# Substitutions in a minibinder against ribosomal protein eS6

The target was small ribosomal subunit protein eS6.

Target sequence: MADFQVVVGDDDGTAYSFEVDGQDANRFIGRAIGETVDGDAVGLPGYELEITGGSDQSGRPMHGDINGAETAAILSEGGVGFNPTVDGERKRVTVRGAEVSEDTRQINASIVSRGEQSIDDLLGGEDDE

Starting binder: SFRYRKLYYETVKARTEEEFLEGLRRARRYYERKGMELVNIVIQPGLGYNVYTFYFEKIRRRR

Backbone model:
Amino acid sequence: MADFQVVVGDDDGTAYSFEVDGQDANRFIGRAIGETVDGDAVGLPGYELEITGGSDQSGRPMHGDINGAETAAILSEGGVGFNPTVDGERKRVTVRGAEVSEDTRQINASIVSRGEQSIDDLLGGEDDE
Amino acid sequence: SFRYRKLYYETVKARTEEEFLEGLRRARRYYERKGMELVNIVIQPGLGYNVYTFYFEKIRRRR
């Protein structure tokens, strides 16, 4: 049973984190980095969201150039995961493929098409103190 | 019912660890002064660099 944290970033420096499960989570399964999902999956009708990244249950980052949902070991000079190094030497790192699966824990998305209502209106604003 | 958390974020493109740490320090100083705490760092790989997104959330008051 899939259960994801889906973080949707807005252009104004705000983001909205949703816990998504069940039928809504199934809408993400099989989609990859660069593909879109209807905003209905997180309560944002009329919006289109593009998957920009994510991580698996162990915290491995998804890598857009790795096909499928499996892990892979790659040589990296940088640009994958945080990994302080002394000399810039290439390293073997384990990453997750670009495709969302039941092994995924977190999905990051950006808005590529907006609906008619603002996100705050759709989600029913909250009082903050 | 509540089905979401509102977050605030800043993105830093960094080619080195020093650039990453500098960006993180600036973001933390800015948001923590506003009563927020760092709750996640997300990494998007690039060619010879990473794009880091720092997510902050308002610290909830005790009741």

Every structure and outcome here was computed, and none was measured.

## Round 1: R3E/Y9S

Binder Arg3 only grazed target Ser17 to Glu19. Tyr9, on the binder's first strand, hydrogen-bonded to the backbone of target Asp10, paired its main chain with Gly13 and lay across Gly13 to Ala15.

Introducing R3E/Y9S gave a decline in predicted binding, so the starting design remained the reference. The variant could not be placed reliably. Losing the tyrosine ring was the likelier cause, although the charge reversal may have contributed.

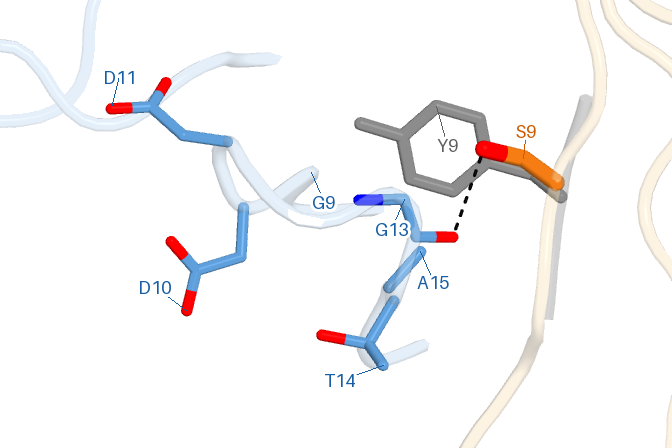
Y9S, with the old side chain gray, the new one orange, and target residues including Asp10, Gly13 and Ala15 blue. The close-ups each come from a single predicted structure, whose polar contacts are dashed; the text follows the consensus of the predictions, so the two can differ.

## Round 2: R3Y/F20I

Binder Arg3 was peripheral, while Phe20, in the binder's helix, rested against target Phe82.

With R3Y/F20I in place, the reference was roughly matched as a predicted binder, and it was retained. Tyr3 stayed marginal, and Ile20 touched target Phe82 and Pro84. Binder Pro45 and Tyr52 picked up target His63 and Gly81, respectively, to no evident benefit.

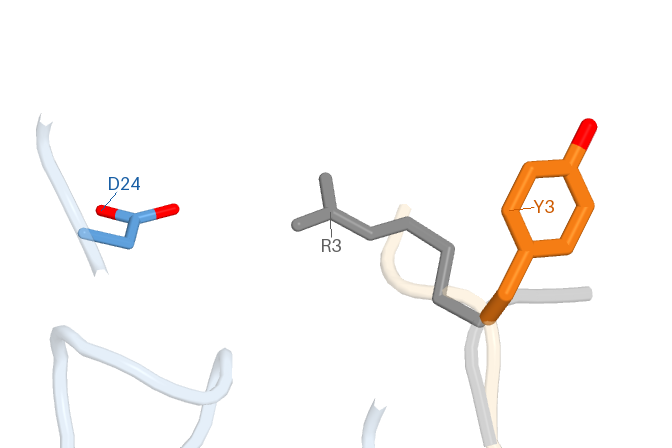
R3Y beside target Asp24.

## Round 3: K6N/Y49E

Lys6, on the binder's first strand, lay against target Thr14 and Tyr16 and formed a salt bridge with Asp120. Binder Tyr49, on the third strand, had no persistent contact.

When it came to K6N/Y49E, modelled binding got far worse, and the pair was dropped. No dependable pose emerged. Asparagine lacks lysine's reach and charge, which could explain the loss, but Glu49 could not be excluded.

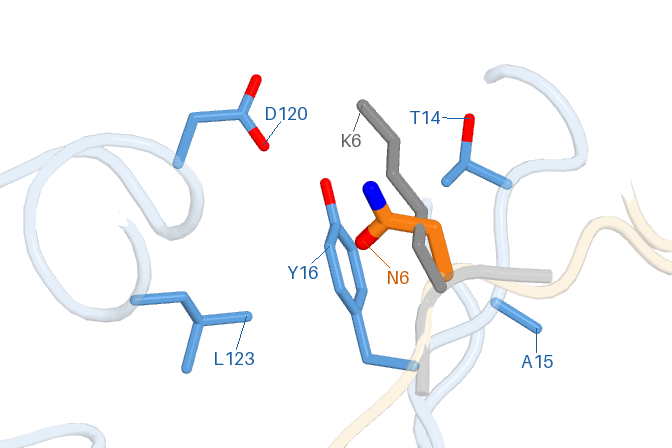
K6N with target Thr14, Tyr16 and Asp120.

## Round 4: Y4R/Y8R/N50I

Binder Tyr4 sat on target Tyr16, Phe18 and Leu123, and binder Tyr8 on Thr14. The binder's Asn50 hydrogen-bonded to the backbone of target Gly79 and Gly81.

The predicted consequence of Y4R/Y8R/N50I was weakened binding, and the reference stood. The variant's position was uncertain. Arginine plausibly suited the hydrophobic patch less well than Tyr4 had, though any of the three substitutions could have mattered.

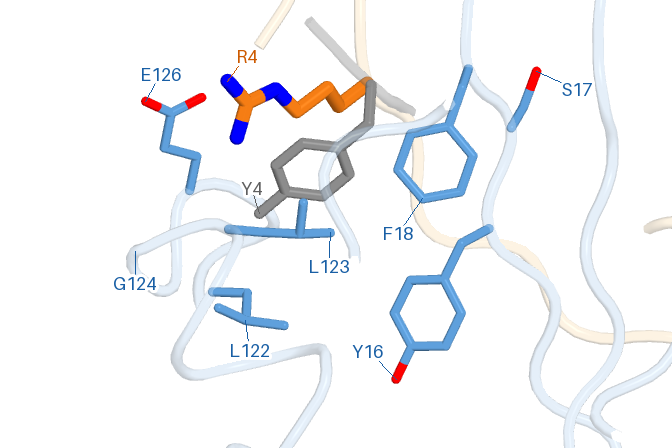
Y4R with target Tyr16, Phe18 and Leu123.

## Round 5: F2R/V42M

Phe2, in the binder's N-terminal loop, brushed target Glu126. Val42, on its second strand, hardly reached target Gln106 and Asn108.

According to the structural model, F2R/V42M increased binding, and this became the reference. Arg2 formed a salt bridge with target Asp24, lay against target Phe18 and Val42, and hydrogen-bonded to that valine's backbone. Met42 met target Asn108, to which binder Tyr55 now hydrogen-bonded, while binder Pro45 settled on target Pro61 and His63. Arginine's aliphatic stem and charged tip seemed well suited to a hydrophobic patch bordered by an acid, but its share was not isolated.

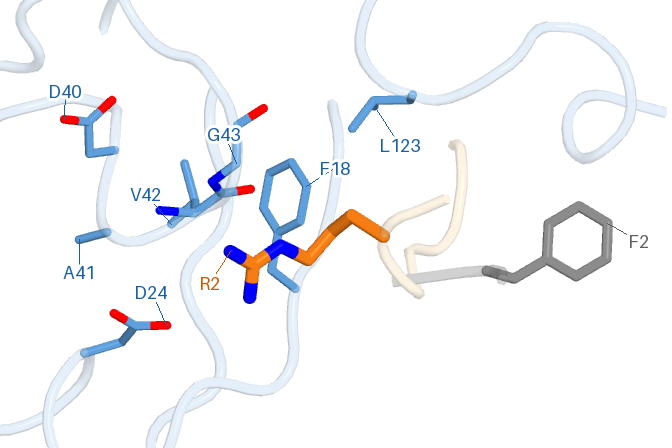
F2R near target Phe18, Asp24 and Val42, with the old binder superimposed on the new pose.

## Round 6: R2L/K6R/E17V

Binder Arg2 bridged to target Asp24, binder Lys6 lay on target Thr14 and Tyr16, and Glu17, in the binder's helix, touched target Pro84.

Introducing R2L/K6R/E17V brought a drop in computed binding, and none was kept. Leu2 merely skimmed target Leu123. Arg6 bonded to target Tyr16 and Asp120, and Val17 still touched Pro84, so the lost Arg2 interactions probably outweighed any gain.

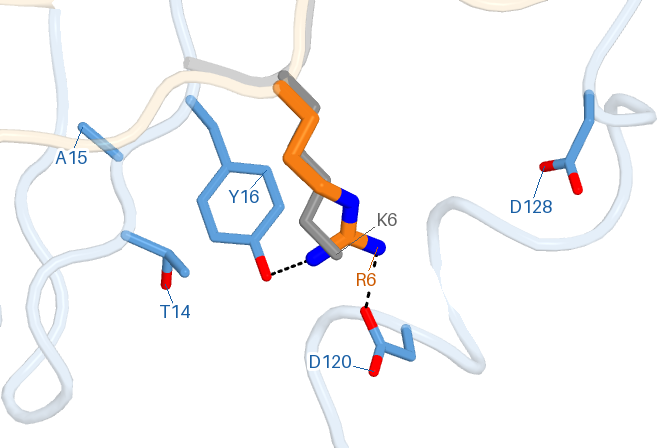
K6R with target Thr14, Tyr16 and Asp120.

## Round 7: Y4H/Y9Q

Binder Tyr4 covered target Tyr16, Phe18 and Leu123, while binder Tyr9 engaged target Asp10 and Gly13 to Ala15.

With Y4H/Y9Q made, the reference was still the better predicted binder and stayed. His4 lost target Tyr16. Gln9 kept the main-chain pairing with target Gly13 but lost Thr14 and the Asp10 hydrogen bond. Both smaller side chains apparently covered the target strand less fully.

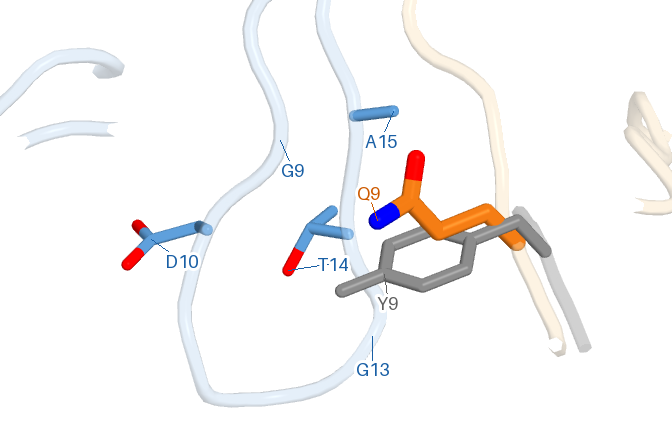
Y9Q with target Asp10, Gly13, Thr14 and Ala15.

## Round 8: R5K/L7V

Binder Arg5 and Leu7 made main-chain hydrogen bonds with target Ser17 and Ala15, respectively, pairing the two strands. Leu7 also leaned on that alanine.

As for R5K/L7V, predicted binding got much worse, and both were discarded. There was no trustworthy pose to explain so large an effect from conservative substitutions. The shorter valine may have packed less well, or Arg5 may have supported the strand indirectly.

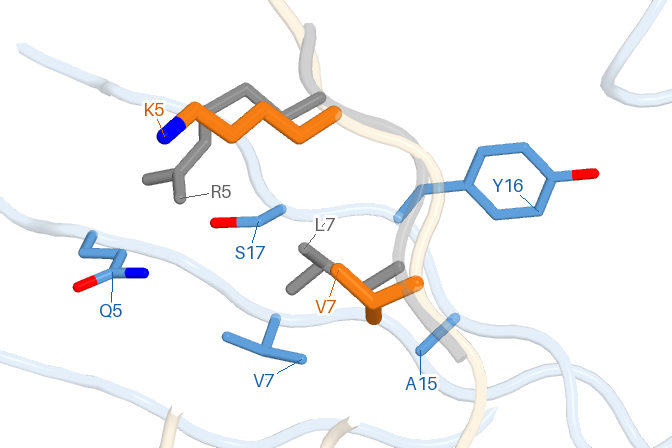
R5K/L7V with target Val7, Ala15 and Ser17.

## Round 9: S1H/R2Y/Y9H

Binder Ser1 had no lasting contact. Arg2 engaged target Phe18, Asp24 and Val42, and binder Tyr9 lay over target Gly13 to Ala15.

The consequence of S1H/R2Y/Y9H was weaker modelled binding, leaving the reference unchanged. His1 stayed free, and His9 kept the tyrosine's partners while adding target Gly9. Tyr2 hydrogen-bonded to target Asp24 and the Asp40 backbone, but lacked the salt bridge and the Phe18 contact, perhaps the costlier change.

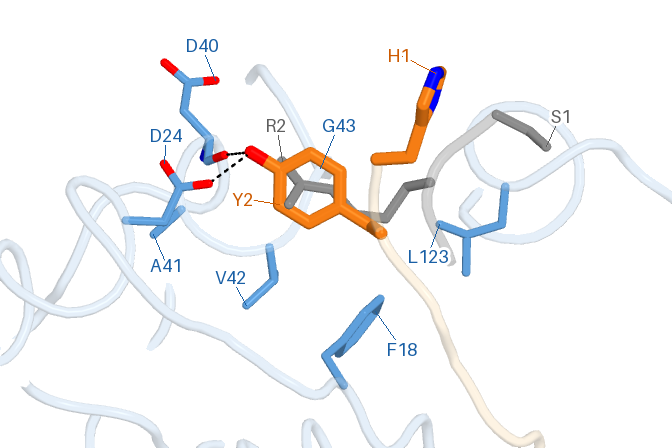
S1H/R2Y with target Phe18, Asp24, Asp40 and Val42.

## Round 10: R2K/K6P

Binder Arg2 reached target Asp24, and binder Lys6 lay on target Thr14 and Tyr16 midway along the paired strand.

In the structural model, R2K/K6P decreased binding sharply and was not adopted. No convincing complex resulted. Proline lacks an amide hydrogen and restricts the backbone, so it probably disrupted the strand, obscuring whether lysine could replace Arg2.

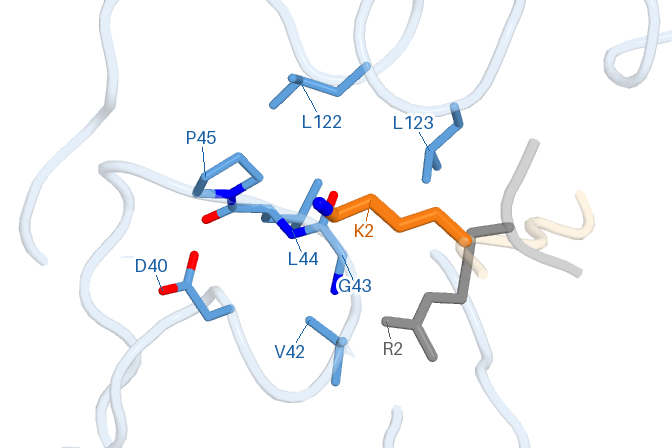
R2K near target Asp40, Val42 and Leu123, with the variant superimposed on the earlier design's pose.

## Round 11: R5Y/E17W/Y49H

Binder Arg5 paired with target Ser17, Glu17 touched target Pro84, and Tyr49 grazed target Gly78 and Gly79.

Introducing R5Y/E17W/Y49H produced a steep decline in predicted binding, and the set was dropped. Without a reliable pose, the cause remained open. As in round 8, a large loss accompanied replacement of Arg5, hinting that its side chain mattered.

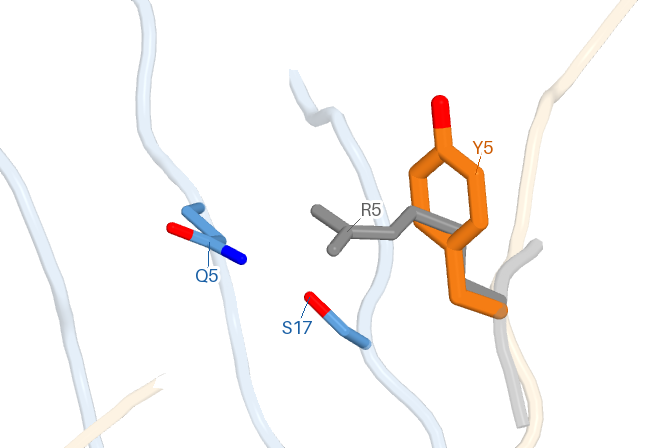
R5Y with target Gln5 and Ser17.

## Round 12: E17Q/M42S

Binder Glu17 rested on target Pro84, and binder Met42 on target Asn108.

Once E17Q/M42S went ahead, the reference was outperformed in the prediction, and the variant replaced it. Gln17 only brushed target Asn83, and Ser42 scarcely reached target Gln106 and Asn108. Binder Arg2 even lost its salt bridge to target Asp24 and its packing against Val42. The contacts did not explain the gain, though removing a negative charge might have helped against this acidic target.

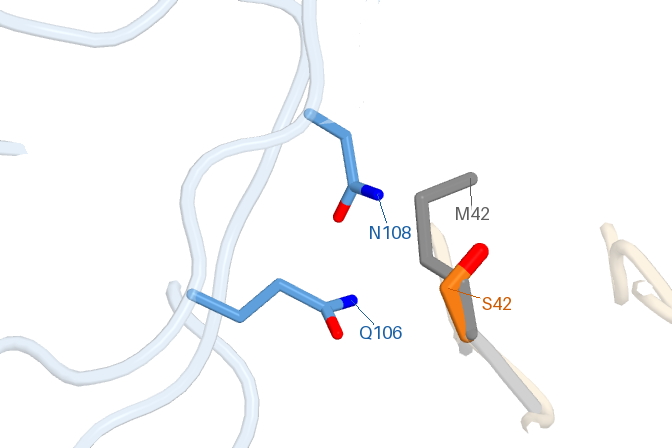
M42S with target Gln106 and Asn108.

## Round 13: L7F/N40T

Binder Leu7 sat on target Ala15, and Asn40, on the binder's second strand, hydrogen-bonded to target Gln106.

When it came to L7F/N40T, computed binding got worse, so neither was kept. Phe7 preserved the strand pairing and added target Ser17, but Thr40 lost touch with the target, and binder Tyr55 lost its bond to target Asn108. Those losses offered the simplest explanation.

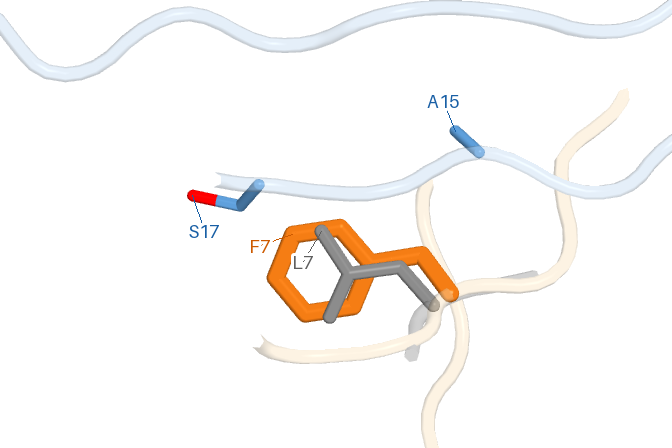
L7F with target Ala15 and Ser17.

## Round 14: Y49T/N50Y

On the binder's third strand, Tyr49 had no stable partner, and Asn50 hydrogen-bonded to the backbone of target Gly79.

The predicted consequence of Y49T/N50Y was essentially preserved binding, and the reference stayed. Thr49 remained unengaged, while Tyr50 lay on target Gly79 and hydrogen-bonded to Ser76. Binder Ile43 gained target Pro61. One set of contacts seemed to have been traded for a comparable one.

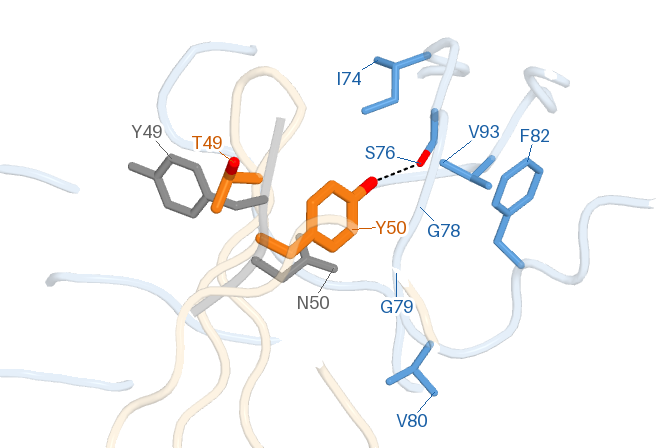
Y49T/N50Y with target Ser76, Gly78 and Gly79.

## Round 15: S42N/Y55E

Binder Ser42 was barely within reach of target Gln106 and Asn108. Tyr55, on the third strand, covered target Val7 and Ala15 and hydrogen-bonded to Asn108.

According to the model, S42N/Y55E decreased binding, and it was set aside. Asn42 hydrogen-bonded to target Gln106 and Asn108, but Glu55 made only glancing contact. The new bonds probably could not compensate for replacing a ring with a carboxylate beside nonpolar residues.

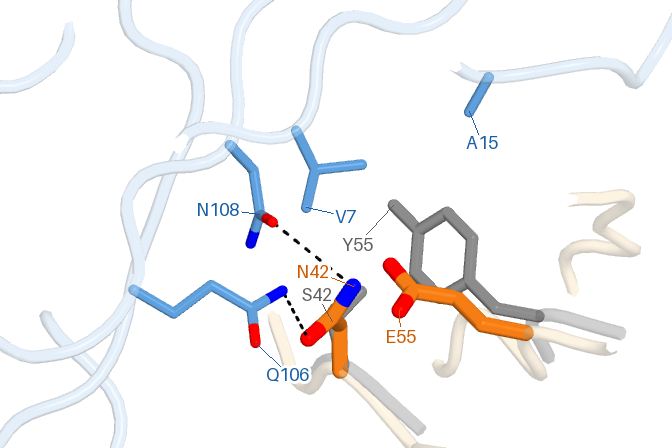
S42N/Y55E with target Val7, Ala15, Gln106 and Asn108.

## Round 16: N40L/G46K/L47F

Binder Asn40 hydrogen-bonded to target Gln106. Gly46, ending the binder's second strand, and Leu47, in the following loop, made no consistent contact.

Introducing N40L/G46K/L47F gave an improvement in predicted binding and a new reference. Leu40 lay against target Gln106, Phe47 against target His63 and Asp65, and Lys46 just grazed His63. Binder Arg2 recovered its salt bridge to target Asp24, and binder Pro45 added target Met62. Added packing at both ends of the strand plausibly helped, though no single substitution could be credited.

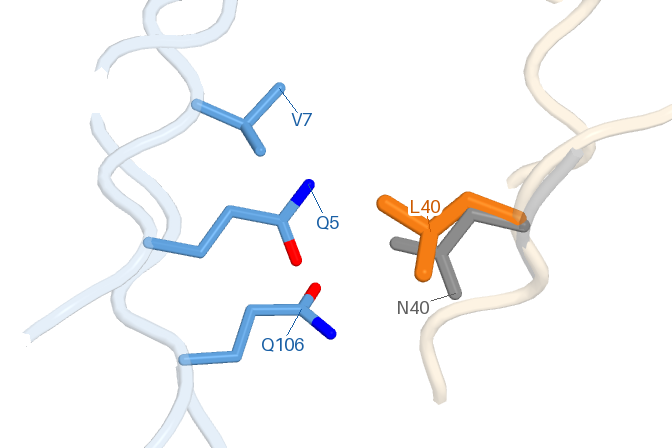
N40L with target Gln5, Val7 and Gln106.

## Round 17: S42R/I43Y

Binder Ser42 lightly touched target Gln106 and Asn108, and its neighbour Ile43 skimmed target Gly54 and Pro61.

With S42R/I43Y in place, the reference remained the better modelled binder and was kept. Arg42 hydrogen-bonded to target Thr52 and Asn108, Tyr43 rested on target Pro61, and binder Asn50 bonded to target Ser76, but binder Pro45 lost target Met62. The added contacts left the decline unexplained, unless the extra bulk disturbed the strand's seating.

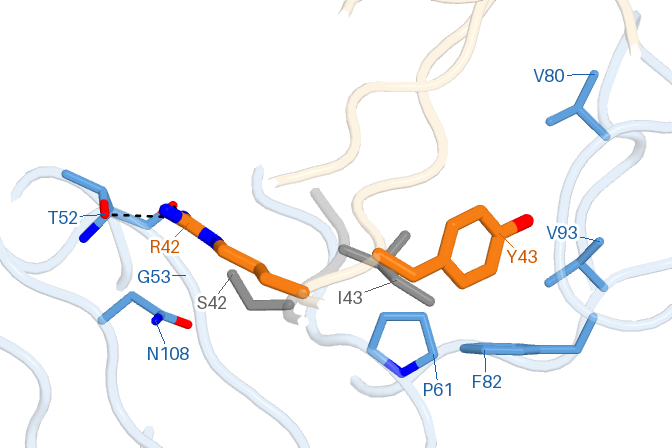
S42R/I43Y with target Thr52, Pro61 and Asn108.

## Round 18: R15I/L40R/Y55T

Binder Arg15, in a loop, brushed target Glu77 and Gly78. Leu40 lay on target Gln106, and Tyr55 engaged target Val7, Ala15 and Asn108.

As for R15I/L40R/Y55T, predicted binding got far worse, and none was carried forward. Ile15 stayed marginal, Arg40 hydrogen-bonded to target Gln106, and Thr55 had no lasting contact. Binder Tyr9 and Gln44 gained target Gly9 and Thr52, respectively. Losing the Tyr55 ring was again a likely cause, possibly compounded by losing Leu40.

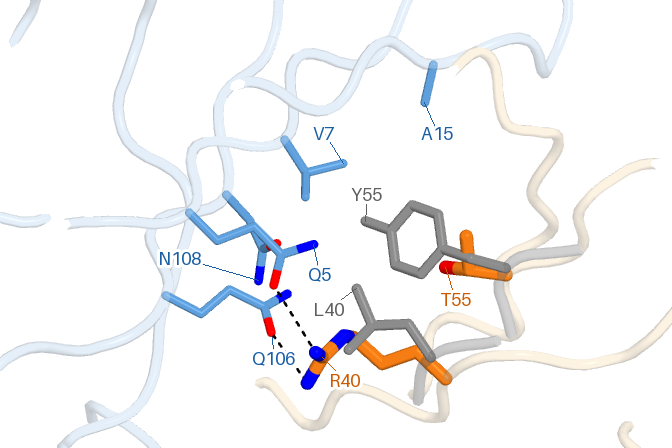
L40R/Y55T with target Val7, Ala15, Gln106 and Asn108.

## Round 19: K13E/E18R/M36L

Binder Lys13, Glu18 and Met36, in the first strand, helix and second strand respectively, had no regular target partners.

The computed consequence of K13E/E18R/M36L was roughly unchanged binding, and the reference stood. The replacements also stayed off the interface, presumably why they mattered so little.

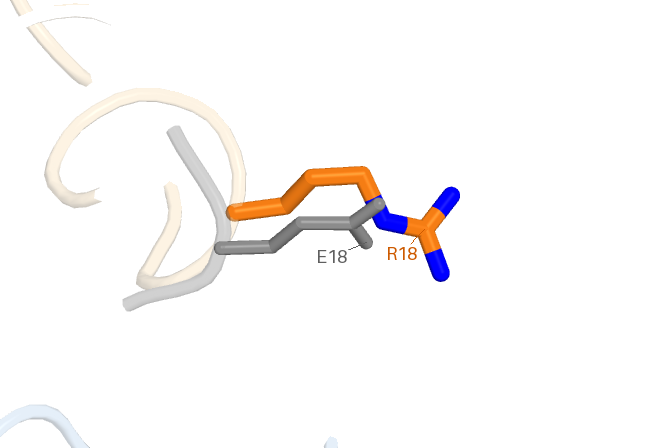
E18R, with no target residue near enough to be drawn.

## The best design and what the target favored

The design from round 16 was the best overall, with far better predicted binding than the start and a confidently modelled interface. It carried F2R/E17Q/N40L/V42S/G46K/L47F.

Final binder: SRRYRKLYYETVKARTQEEFLEGLRRARRYYERKGMELVLISIQPKFGYNVYTFYFEKIRRRR

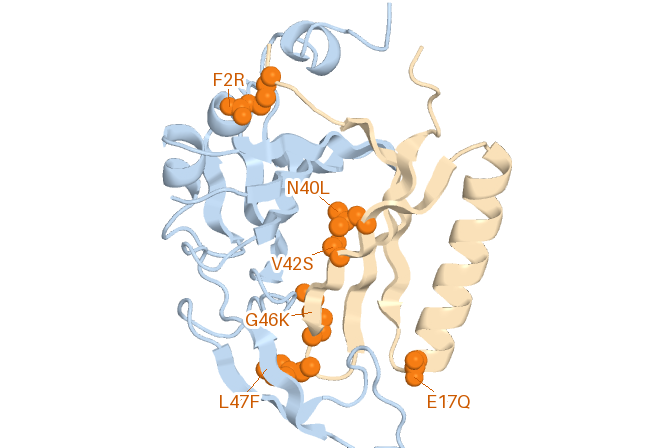
The final complex, with the target pale blue, the binder pale orange and side chains that differ from the start as orange spheres.

The predictions favored a binder strand paired through residues 5, 7 and 9 with target Ser17, Ala15 and Gly13. They preferred long basic side chains at binder positions 5 and 6, leucine at 7, and flanking tyrosines: Tyr4 on target Tyr16, Phe18 and Leu123, and Tyr9 reaching the backbone of target Asp10. At position 2 they favored arginine, which combined packing with a salt bridge to target Asp24.

Across the rest of the binder's sheet, they favored Tyr55 over target Val7 and Ala15, Leu40 against target Gln106, and a small serine at 42. Pro45 and an aromatic Phe47 covered the target loop from Pro61 to Asp65. Binder positions 3, 13, 18, 20, 36, 49 and 50 tolerated at least some change.

Because substitutions always came in groups, these preferences remained inferences. The predictions argued against proline in the paired strand, replacing Arg2 or Arg5, shortening Lys6, and giving up the tyrosines at 4, 9 or 55, even when new hydrogen bonds appeared nearby.